The target is the flagellar motor switch protein FliG C-terminal domain-containing protein from Thiomicrospira.

Target sequence: MKVGMQKVNDNEWLIQMGNAIVRLDRFTTHLLRISLKYGAQTSANKSHALLRSYLGMTRKLDSLAPNDWSKLLDHVDRQDLRIWLCLVEDSKLKNRALDKLGHAAEAQMREDMANIRLPDENAQKEAIFRFIKRIYELEDEGEIEFFYEKSAYL

Starting binder: QNFEEFDFDPKNKDEVRIAEFLGYQAKRGLRFKLRAAREAGSPLAAVYKAQLAEVRRMIKEVVDIDNQ

Structure prediction before any mutation:
């Protein structure tokens, strides 16, 4: 499939799909830049960069509508969620997600996180890819909504 | 506008996955444009609806490849 791409600046890219021209968010722009940097190469460095890029894309959740957290958490794979919670470095985002699970589920998740042995980096990459893909799918289906999306693209 | 072409390789899983995310972004952008056009009573609503249908077809091909 052929897609047109135009860099306007470091944080603003346009894509053309058929007759549609749309703006990328900064997270998807970064993922695209990683793909262009490494091309078709298969390497540990590429896999690590993709994992970090997928993790960065999950920062989109900072803008998730507060009332949509329960829908998100009910529709993601529980093991993928656990891996993400272990890997996310932003304590505000982590605690917000845990808080939205509800009291009993939060306590169980914190125990599970304390006992987890994380899989290797490739398996982490796959888990985080599934997690962020599910977020985009839910948005596309109209189940969840993000605030300040217009300003996030400027 | 000058657009540089990206031709994703269906045998490259990472490129297929990037194409999926590009597709979600395109649908999202078109949904916002369509909503705004409908609220304004703009004739562009029909254009955006047709573009959304086109993008949806292109993404289905990519998602089917990813699921193989």
């Amino acid at each position: 499939m052929k897609v047109g791409m135009q860099k306007v600046n470091d944080n603003e890219w346009l894509i053309q799909m058929g007759n549609a021209i749309v703006r990328l968010d900064r997270f998807t722009t970064h993922l695209l830049r990683i793909s262009l940097k490494y091309g078709a190469q298969t390497s540990a460095n590429k896999s690590h960069a993709l994992l970090r890029s997928y993790l960065g894309m999950t920062r989109k959740l900072d803008s998730l509508a507060p009332n949509d957290w329960s829908k998100l958490l009910d529709h993601v794979d529980r093991q993928d969620l656990r891996i993400w919670l272990c890997l996310v470095e932003d304590s505000k985002l982590k605690n917000r997600a845990l808080d939205k699970l509800g009291h009993a589920a939060e306590a169980q998740m914190r125990e599970d996180m304390a006992n987890i042995r994380l899989p290797d980096e490739n398996a982490q990459k796959e888990a985080i890819f599934r997690f962020i893909k599910r977020i985009y799918e839910l948005e596309d289906e109209g189940e969840i909504e993000f605030f300040y999306e217009k300003s996030a693209y400027l | 506008q000058n657009f540089e072409e990206f031709d994703f390789d269906p045998k490259n899983k990472d490129e297929v996955r990037i194409a999926e995310f590009l597709g979600y972004q395109a649908k999202r952008g078109l949904r916002f444009k369509l909503r705004a056009a409908r609220e304004a009573g703009s004739p562009l609503a029909a254009v955006y609806k047709a573009q959304l249908a086109e993008v949806r077809r292109m993404i289905k091909e990519v998602v089917d490849i990813d699921n193989q």

All structures and binding outcomes here are computed predictions, and none comes from an experiment.

## Mutant 1

Q: Binder Ala26 and Val55 only graze the target around Met17. What does p.Ala26Arg + p.Val55Leu do?

A: Predicted affinity is far lower than for the starting binder, which remains the incumbent. Neither new residue holds a steady contact, and binder Phe3 loses some packing. Crowding by either larger side chain is plausible.

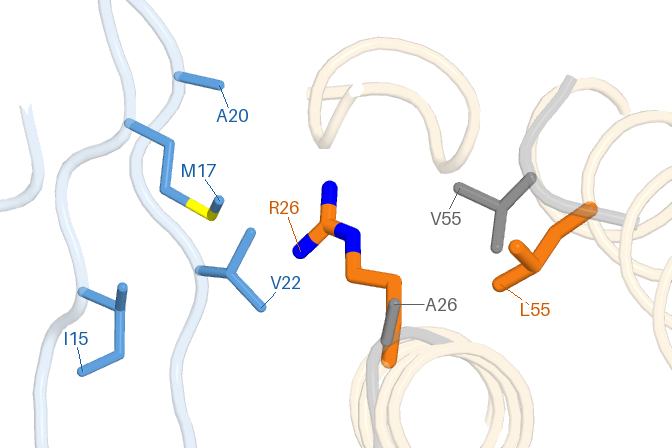
The p.Ala26Arg + p.Val55Leu sites, old side chains gray and new orange, with target Ile15, Met17, Ala20 and Val22 in blue. Here and below, any dashes link polar atoms that lie close in one sampled model; the description keeps to bonds found in a majority of the models.

## Mutant 2

Q: Binder Met58 rests against target Met1 and Met17. How does p.Met58Gln fare?

A: Predicted binding is about the same, and the incumbent stays. Glutamine only brushes those methionines, suggesting that this packing contributes little.

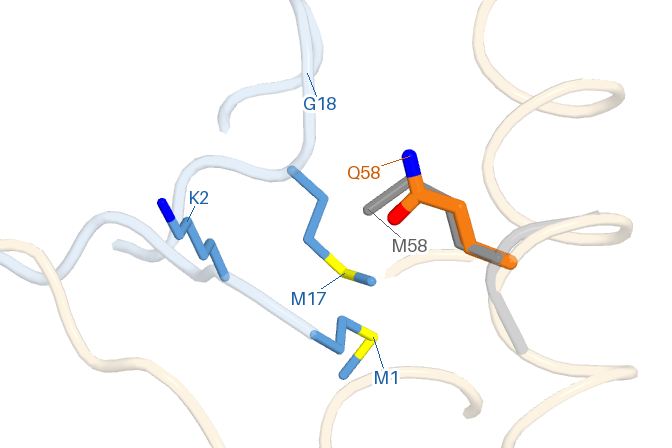
Mutation p.Met58Gln with target Met1, Lys2, Met17 and Gly18.

## Mutant 3

Q: Binder Arg17 forms a salt bridge with target Glu126, touches target Phe129 and sits near the positive target Lys125. What about p.Arg17Tyr?

A: It is predicted to impair binding. Tyrosine still touches Phe129 and hydrogen-bonds to Glu126, probably a poor substitute for the charge pair.

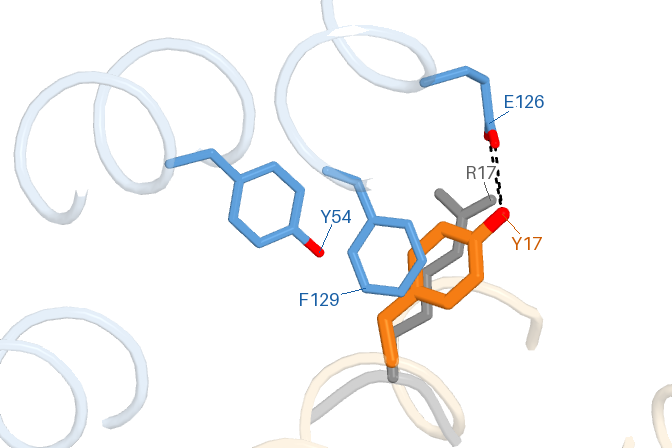
Mutation p.Arg17Tyr with target Tyr54, Glu126 and Phe129.

## Mutant 4

Q: Binder Glu4 pairs backbones with target Met5, and binder Lys27 forms a salt bridge with target Asp140. What follows from p.Glu4Asp + p.Lys27Glu?

A: The predicted loss is large. The backbone bond survives, but Glu27 puts negative charge beside target Asp140. Repulsion may contribute, though neither mutation is tested alone.

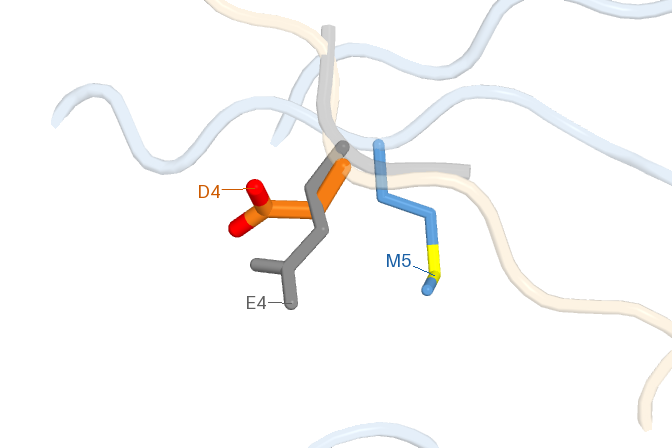
Mutation p.Glu4Asp with target Met5.

## Mutant 5

Q: Binder Leu30 touches target Ala20, while binder Glu54 contacts target Gly18 and the Asn19 backbone. How does p.Leu30Asp + p.Glu54Arg compare?

A: It is computed to be strongly unfavorable. The binder cannot be placed reliably, so there are no contacts to explain why.

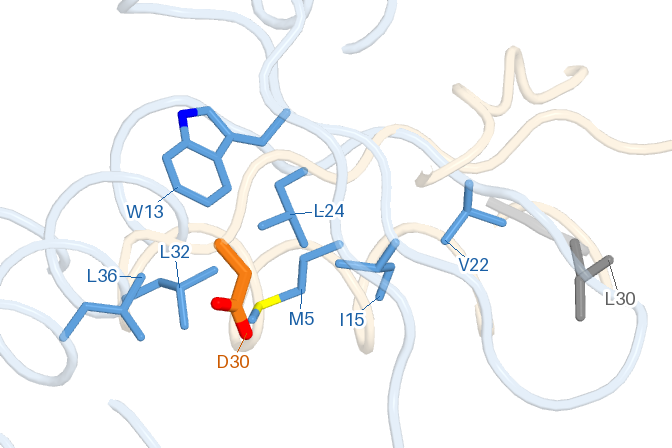
Mutation p.Leu30Asp, laid onto the incumbent's pose, with target Met5, Trp13, Ile15, Val22, Leu24, Leu32 and Leu36.

## Mutant 6

Q: Binder Tyr24 lies against target Tyr136, Glu137 and Asp140, and binder Arg31 pairs with that aspartate. What does p.Tyr24Arg + p.Arg31Val do?

A: Predicted affinity is lower. Arg24 now pairs with target Asp140, while Val31 has no stable partner. The relocated salt bridge may not compensate for the lost aromatic packing.

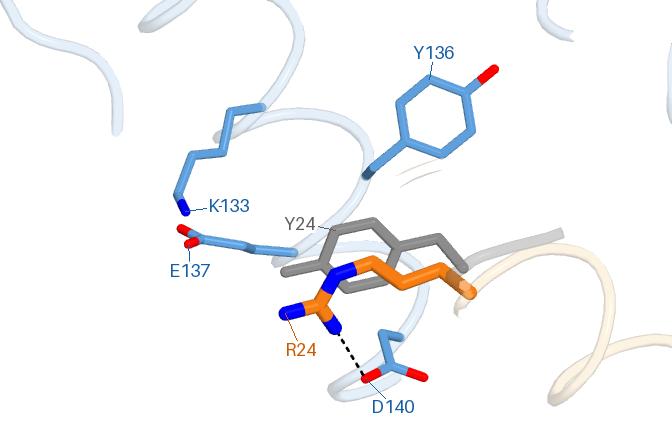
Mutation p.Tyr24Arg with target Lys133, Tyr136, Glu137 and Asp140.

## Mutant 7

Q: Phe6, in the binder's strand, pairs backbones with target Val3 and touches target Met5 and Leu36. What happens with p.Phe6Ile?

A: It is predicted to improve binding and becomes the incumbent. Isoleucine keeps those contacts and adds target Leu32. Its branched side chain suits strands and may fit this hydrophobic patch better.

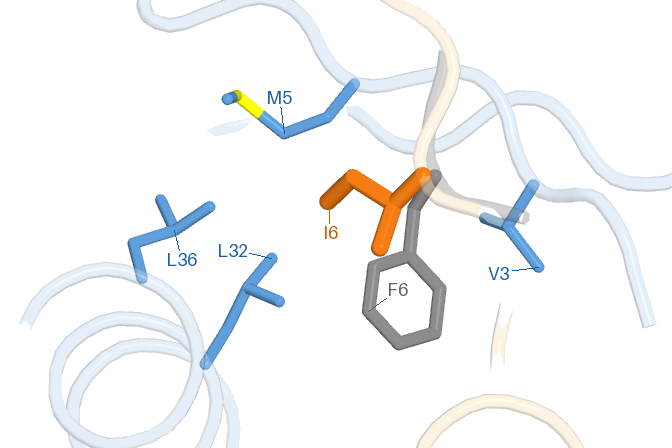
Mutation p.Phe6Ile with target Val3, Met5, Leu32 and Leu36.

## Mutant 8

Q: Phe3, in a binder loop, covers target Gly4, Met5, Gln6, Leu14, Gln16 and Ile21. What does the added hydroxyl of p.Phe3Tyr bring?

A: It brings a predicted loss. Of those partners only Gly4 remains, suggesting that the hydroxyl cannot be accommodated where the ring sat.

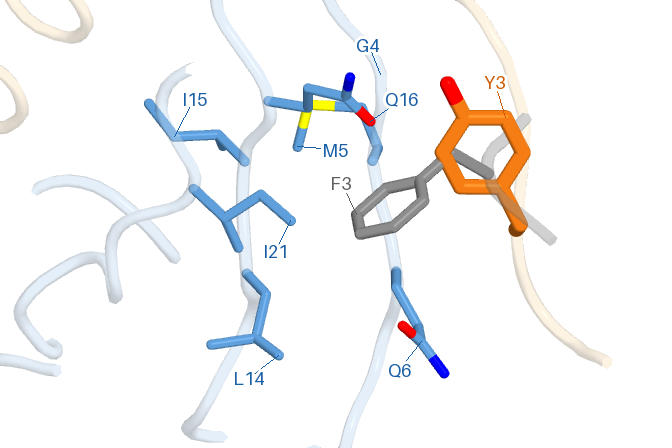
Mutation p.Phe3Tyr with target Gly4, Met5, Gln6, Leu14, Ile15, Gln16 and Ile21.

## Mutant 9

Q: Binder Glu4 and Lys33 hydrogen-bond to the target backbone at Met5 and Ile21, respectively. How does p.Glu4Tyr + p.Lys33Val fare?

A: Predicted affinity is much lower. Tyr4 adds packing against target Met5, Trp13 and Leu36, but Val33 loses the hydrogen bond and binder Phe3 sheds contacts. Either loss could outweigh the new packing.

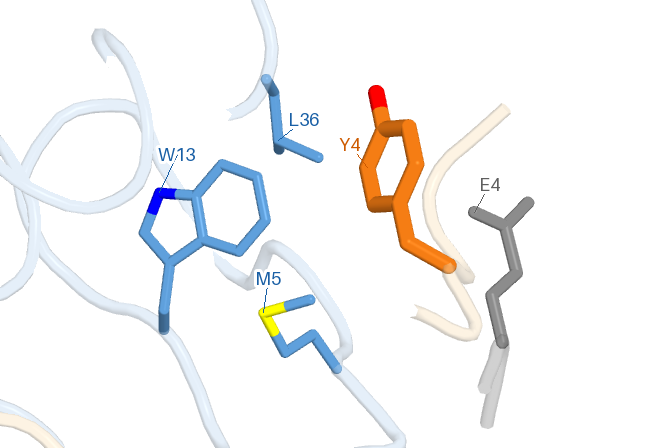
Mutation p.Glu4Tyr with target Met5, Trp13 and Leu36.

## Mutant 10

Q: Binder Glu5 touches target Lys2, and Ile18, in the binder's first helix, meets target Leu31 and Ser35. What about p.Glu5Asp + p.Ile18Tyr?

A: The pair is predicted to impair binding severely. Asp5 gains a salt bridge to target Lys2, Tyr18 shifts to target Leu32, and binder Ile6 loses target Leu36. The ring may be too bulky here.

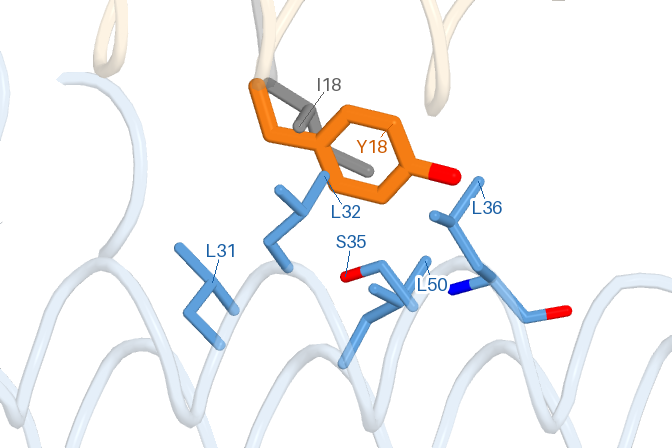
Mutation p.Ile18Tyr with target Leu31, Leu32, Ser35, Leu36 and Leu50.

## Mutant 11

Q: Binder Asp66 touches target Phe129 and forms a salt bridge with target Lys133. What does p.Asp66Leu do?

A: Predicted affinity hardly moves, and the incumbent stays. Leucine makes no lasting contact, but a new bridge between binder Lys13 and target Glu126 may compensate.

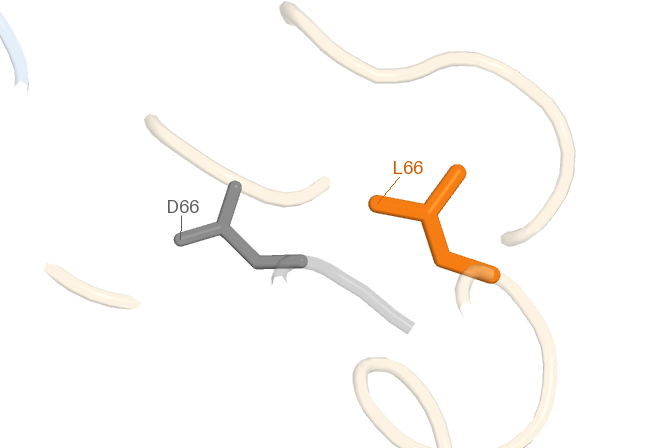
Mutation p.Asp66Leu, with the old binder laid onto the new pose and no target residue near enough to draw.

## Mutant 12

Q: Val55, in the binder's second helix, sits against target Met17. How does p.Val55Phe compare?

A: It is computed to be highly unfavorable. The ring still touches Met17, but binder Ile6, Leu22 and Gln25 each lose a contact. As in mutant 1, extra bulk may shift the interface.

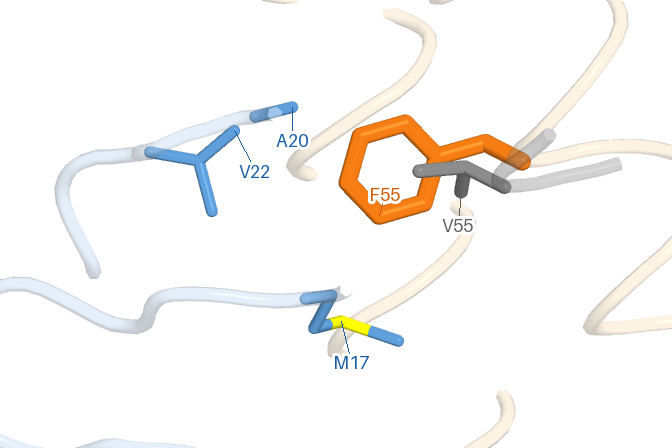
Mutation p.Val55Phe with target Met17, Ala20 and Val22.

## Mutant 13

Q: Binder Glu5 touches target Lys2, and binder Arg17 pairs with target Glu126. What comes of p.Glu5Asp + p.Arg17Glu?

A: A large predicted loss results. Asp5 leaves target Lys2, while Glu17 bonds to target Tyr54 and Lys125 but faces the negative Glu126. With mutant 3, this suggests that the arginine's salt bridge matters.

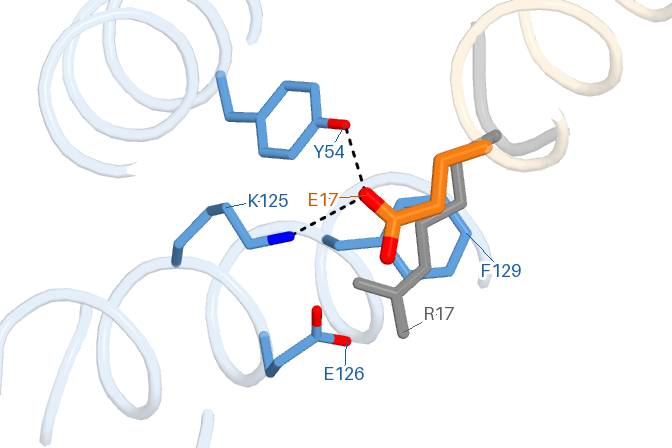
Mutation p.Arg17Glu with target Tyr54, Lys125, Glu126 and Phe129.

## Mutant 14

Q: Binder Glu54 touches target Gly18 and hydrogen-bonds to the backbone of target Asn19. What happens with p.Glu54Tyr?

A: Predicted affinity is lower. Tyrosine lies against target Met17 and Gly18 but lacks the hydrogen bond, which probably helps secure this target loop.

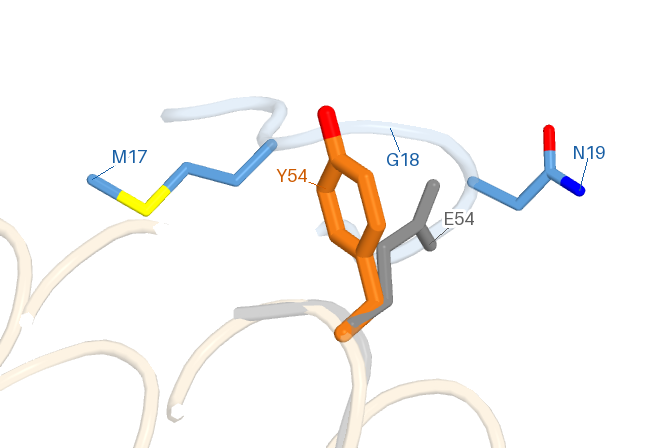
Mutation p.Glu54Tyr with target Met17, Gly18 and Asn19.

## Mutant 15

Q: Binder Lys33 hydrogen-bonds to the backbone of target Ile21. How does p.Lys33Leu fare?

A: It is predicted to impair binding greatly. Leucine's side chain cannot donate that bond and finds no steady partner. Valine loses it too in mutant 9, so the bond appears important.

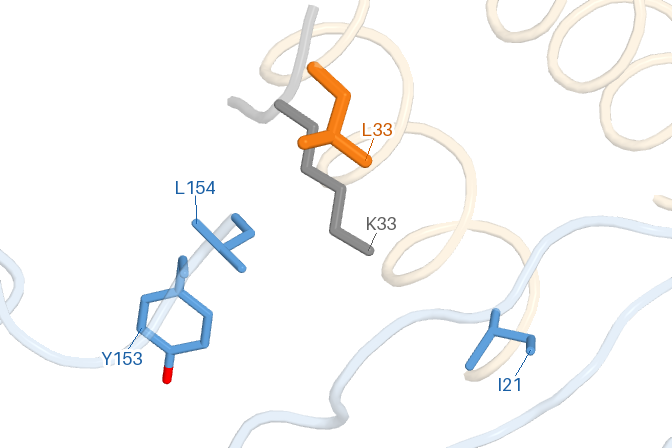
Mutation p.Lys33Leu with target Ile21, Tyr153 and Leu154.

## Mutant 16

Q: Binder Gln25 touches target Leu24 and Asp25, hydrogen-bonding to the latter's backbone and to target Thr28. What does p.Gln25Asp do?

A: It gives a predicted gain and joins p.Phe6Ile in the incumbent. The new aspartate keeps the backbone bond and packs against target Thr28, while binder Ala26 reaches target Val22. The shorter side chain may allow a closer fit that outweighs repulsion from target Asp25.

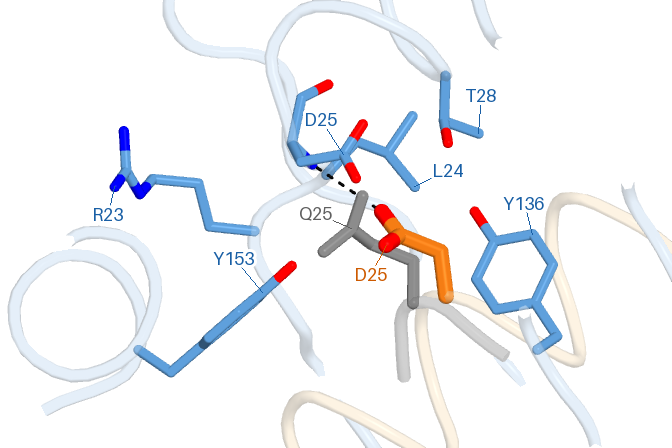
Mutation p.Gln25Asp with target Arg23, Leu24, Asp25, Thr28, Tyr136 and Tyr153.

## Mutant 17

Q: Binder Lys27 forms a salt bridge with target Asp140, and binder Val62 touches target Met1. What about p.Lys27Ala + p.Val62Ala?

A: The pair is computed to be favorable, and both are carried forward. The alanines only skim those partners, but binder Phe21 gains target Lys133, and binder Tyr24 gains target Glu137 and Asp140. Trimming either side chain may let these rings settle closer.

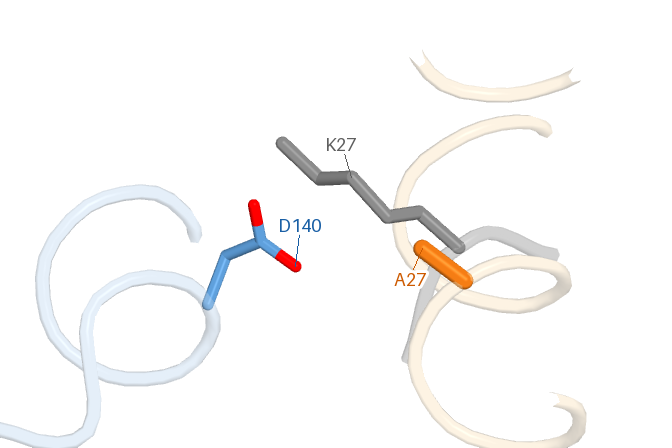
Mutation p.Lys27Ala with target Asp140.

## Mutant 18

Q: Binder Glu5 touches target Lys2, and binder Tyr24 spans target Tyr136, Glu137 and Asp140. How does p.Glu5Asp + p.Tyr24Ser compare?

A: Predicted affinity is far lower, and no trustworthy bound arrangement emerges. Losing the ring is a plausible cause, as in mutant 6, but every mutant containing p.Glu5Asp also fares badly.

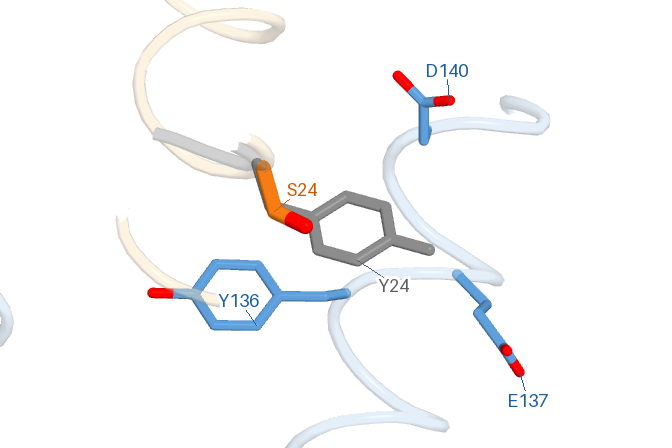
Mutation p.Tyr24Ser, laid onto the incumbent's pose, with target Tyr136, Glu137 and Asp140.

## Mutant 19

Q: Binder Glu4 pairs backbones with target Met5. What follows from p.Glu4Gln?

A: Predicted binding is essentially unchanged, so the incumbent stays. Glutamine keeps the backbone bond, which presumably needs no side-chain charge.

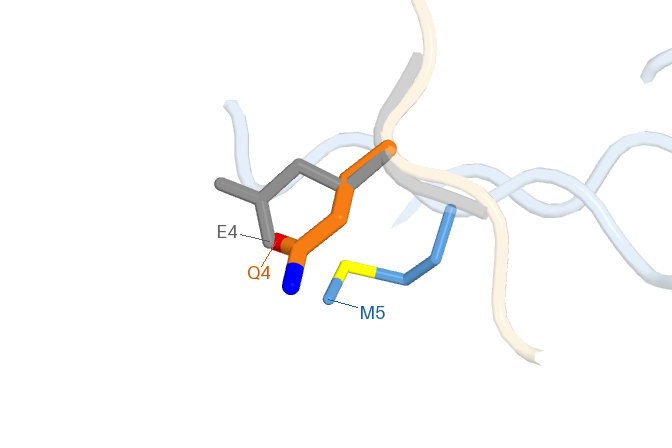
Mutation p.Glu4Gln with target Met5.

## What the target wants

The best design is mutant 17, carrying p.Phe6Ile + p.Gln25Asp + p.Lys27Ala + p.Val62Ala. Its predicted affinity is far higher than the starting binder's, and its interface is modelled with confidence.

Final binder: QNFEEIDFDPKNKDEVRIAEFLGYDAARGLRFKLRAAREAGSPLAAVYKAQLAEVRRMIKEAVDIDNQ

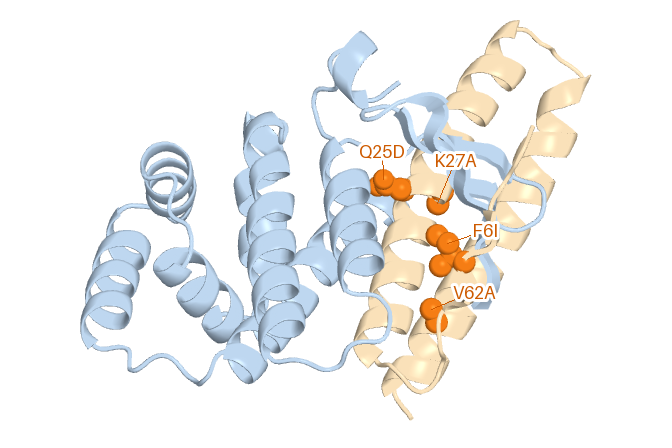
The final complex, target pale blue and binder pale orange, with side chains that differ from the start as orange spheres.

The predictions favor a binder strand paired with the backbone of target Met1, Val3 and Met5, supported by hydrophobic packing from binder Phe3 and Ile6. In the binder's first helix, they favor Arg17 opposite target Glu126 and a short aspartate at position 25. Binder Tyr24 and the untested Phe21 lay aromatic rings along the target helix bearing Tyr136. Binder Lys33 and Glu54 supply the polar side chains that bond to the target backbone, and alanines at binder positions 27 and 62 are favored as a pair.

On the binder, the predictions argue against tyrosine at 3, 17 or 54, a hydrophobic residue at 33, and extra bulk at 55. Less certainly, since the evidence comes from paired mutations, they discourage a large ring at 18, removing the ring at 24, and negative charge at 17, 27 or 30.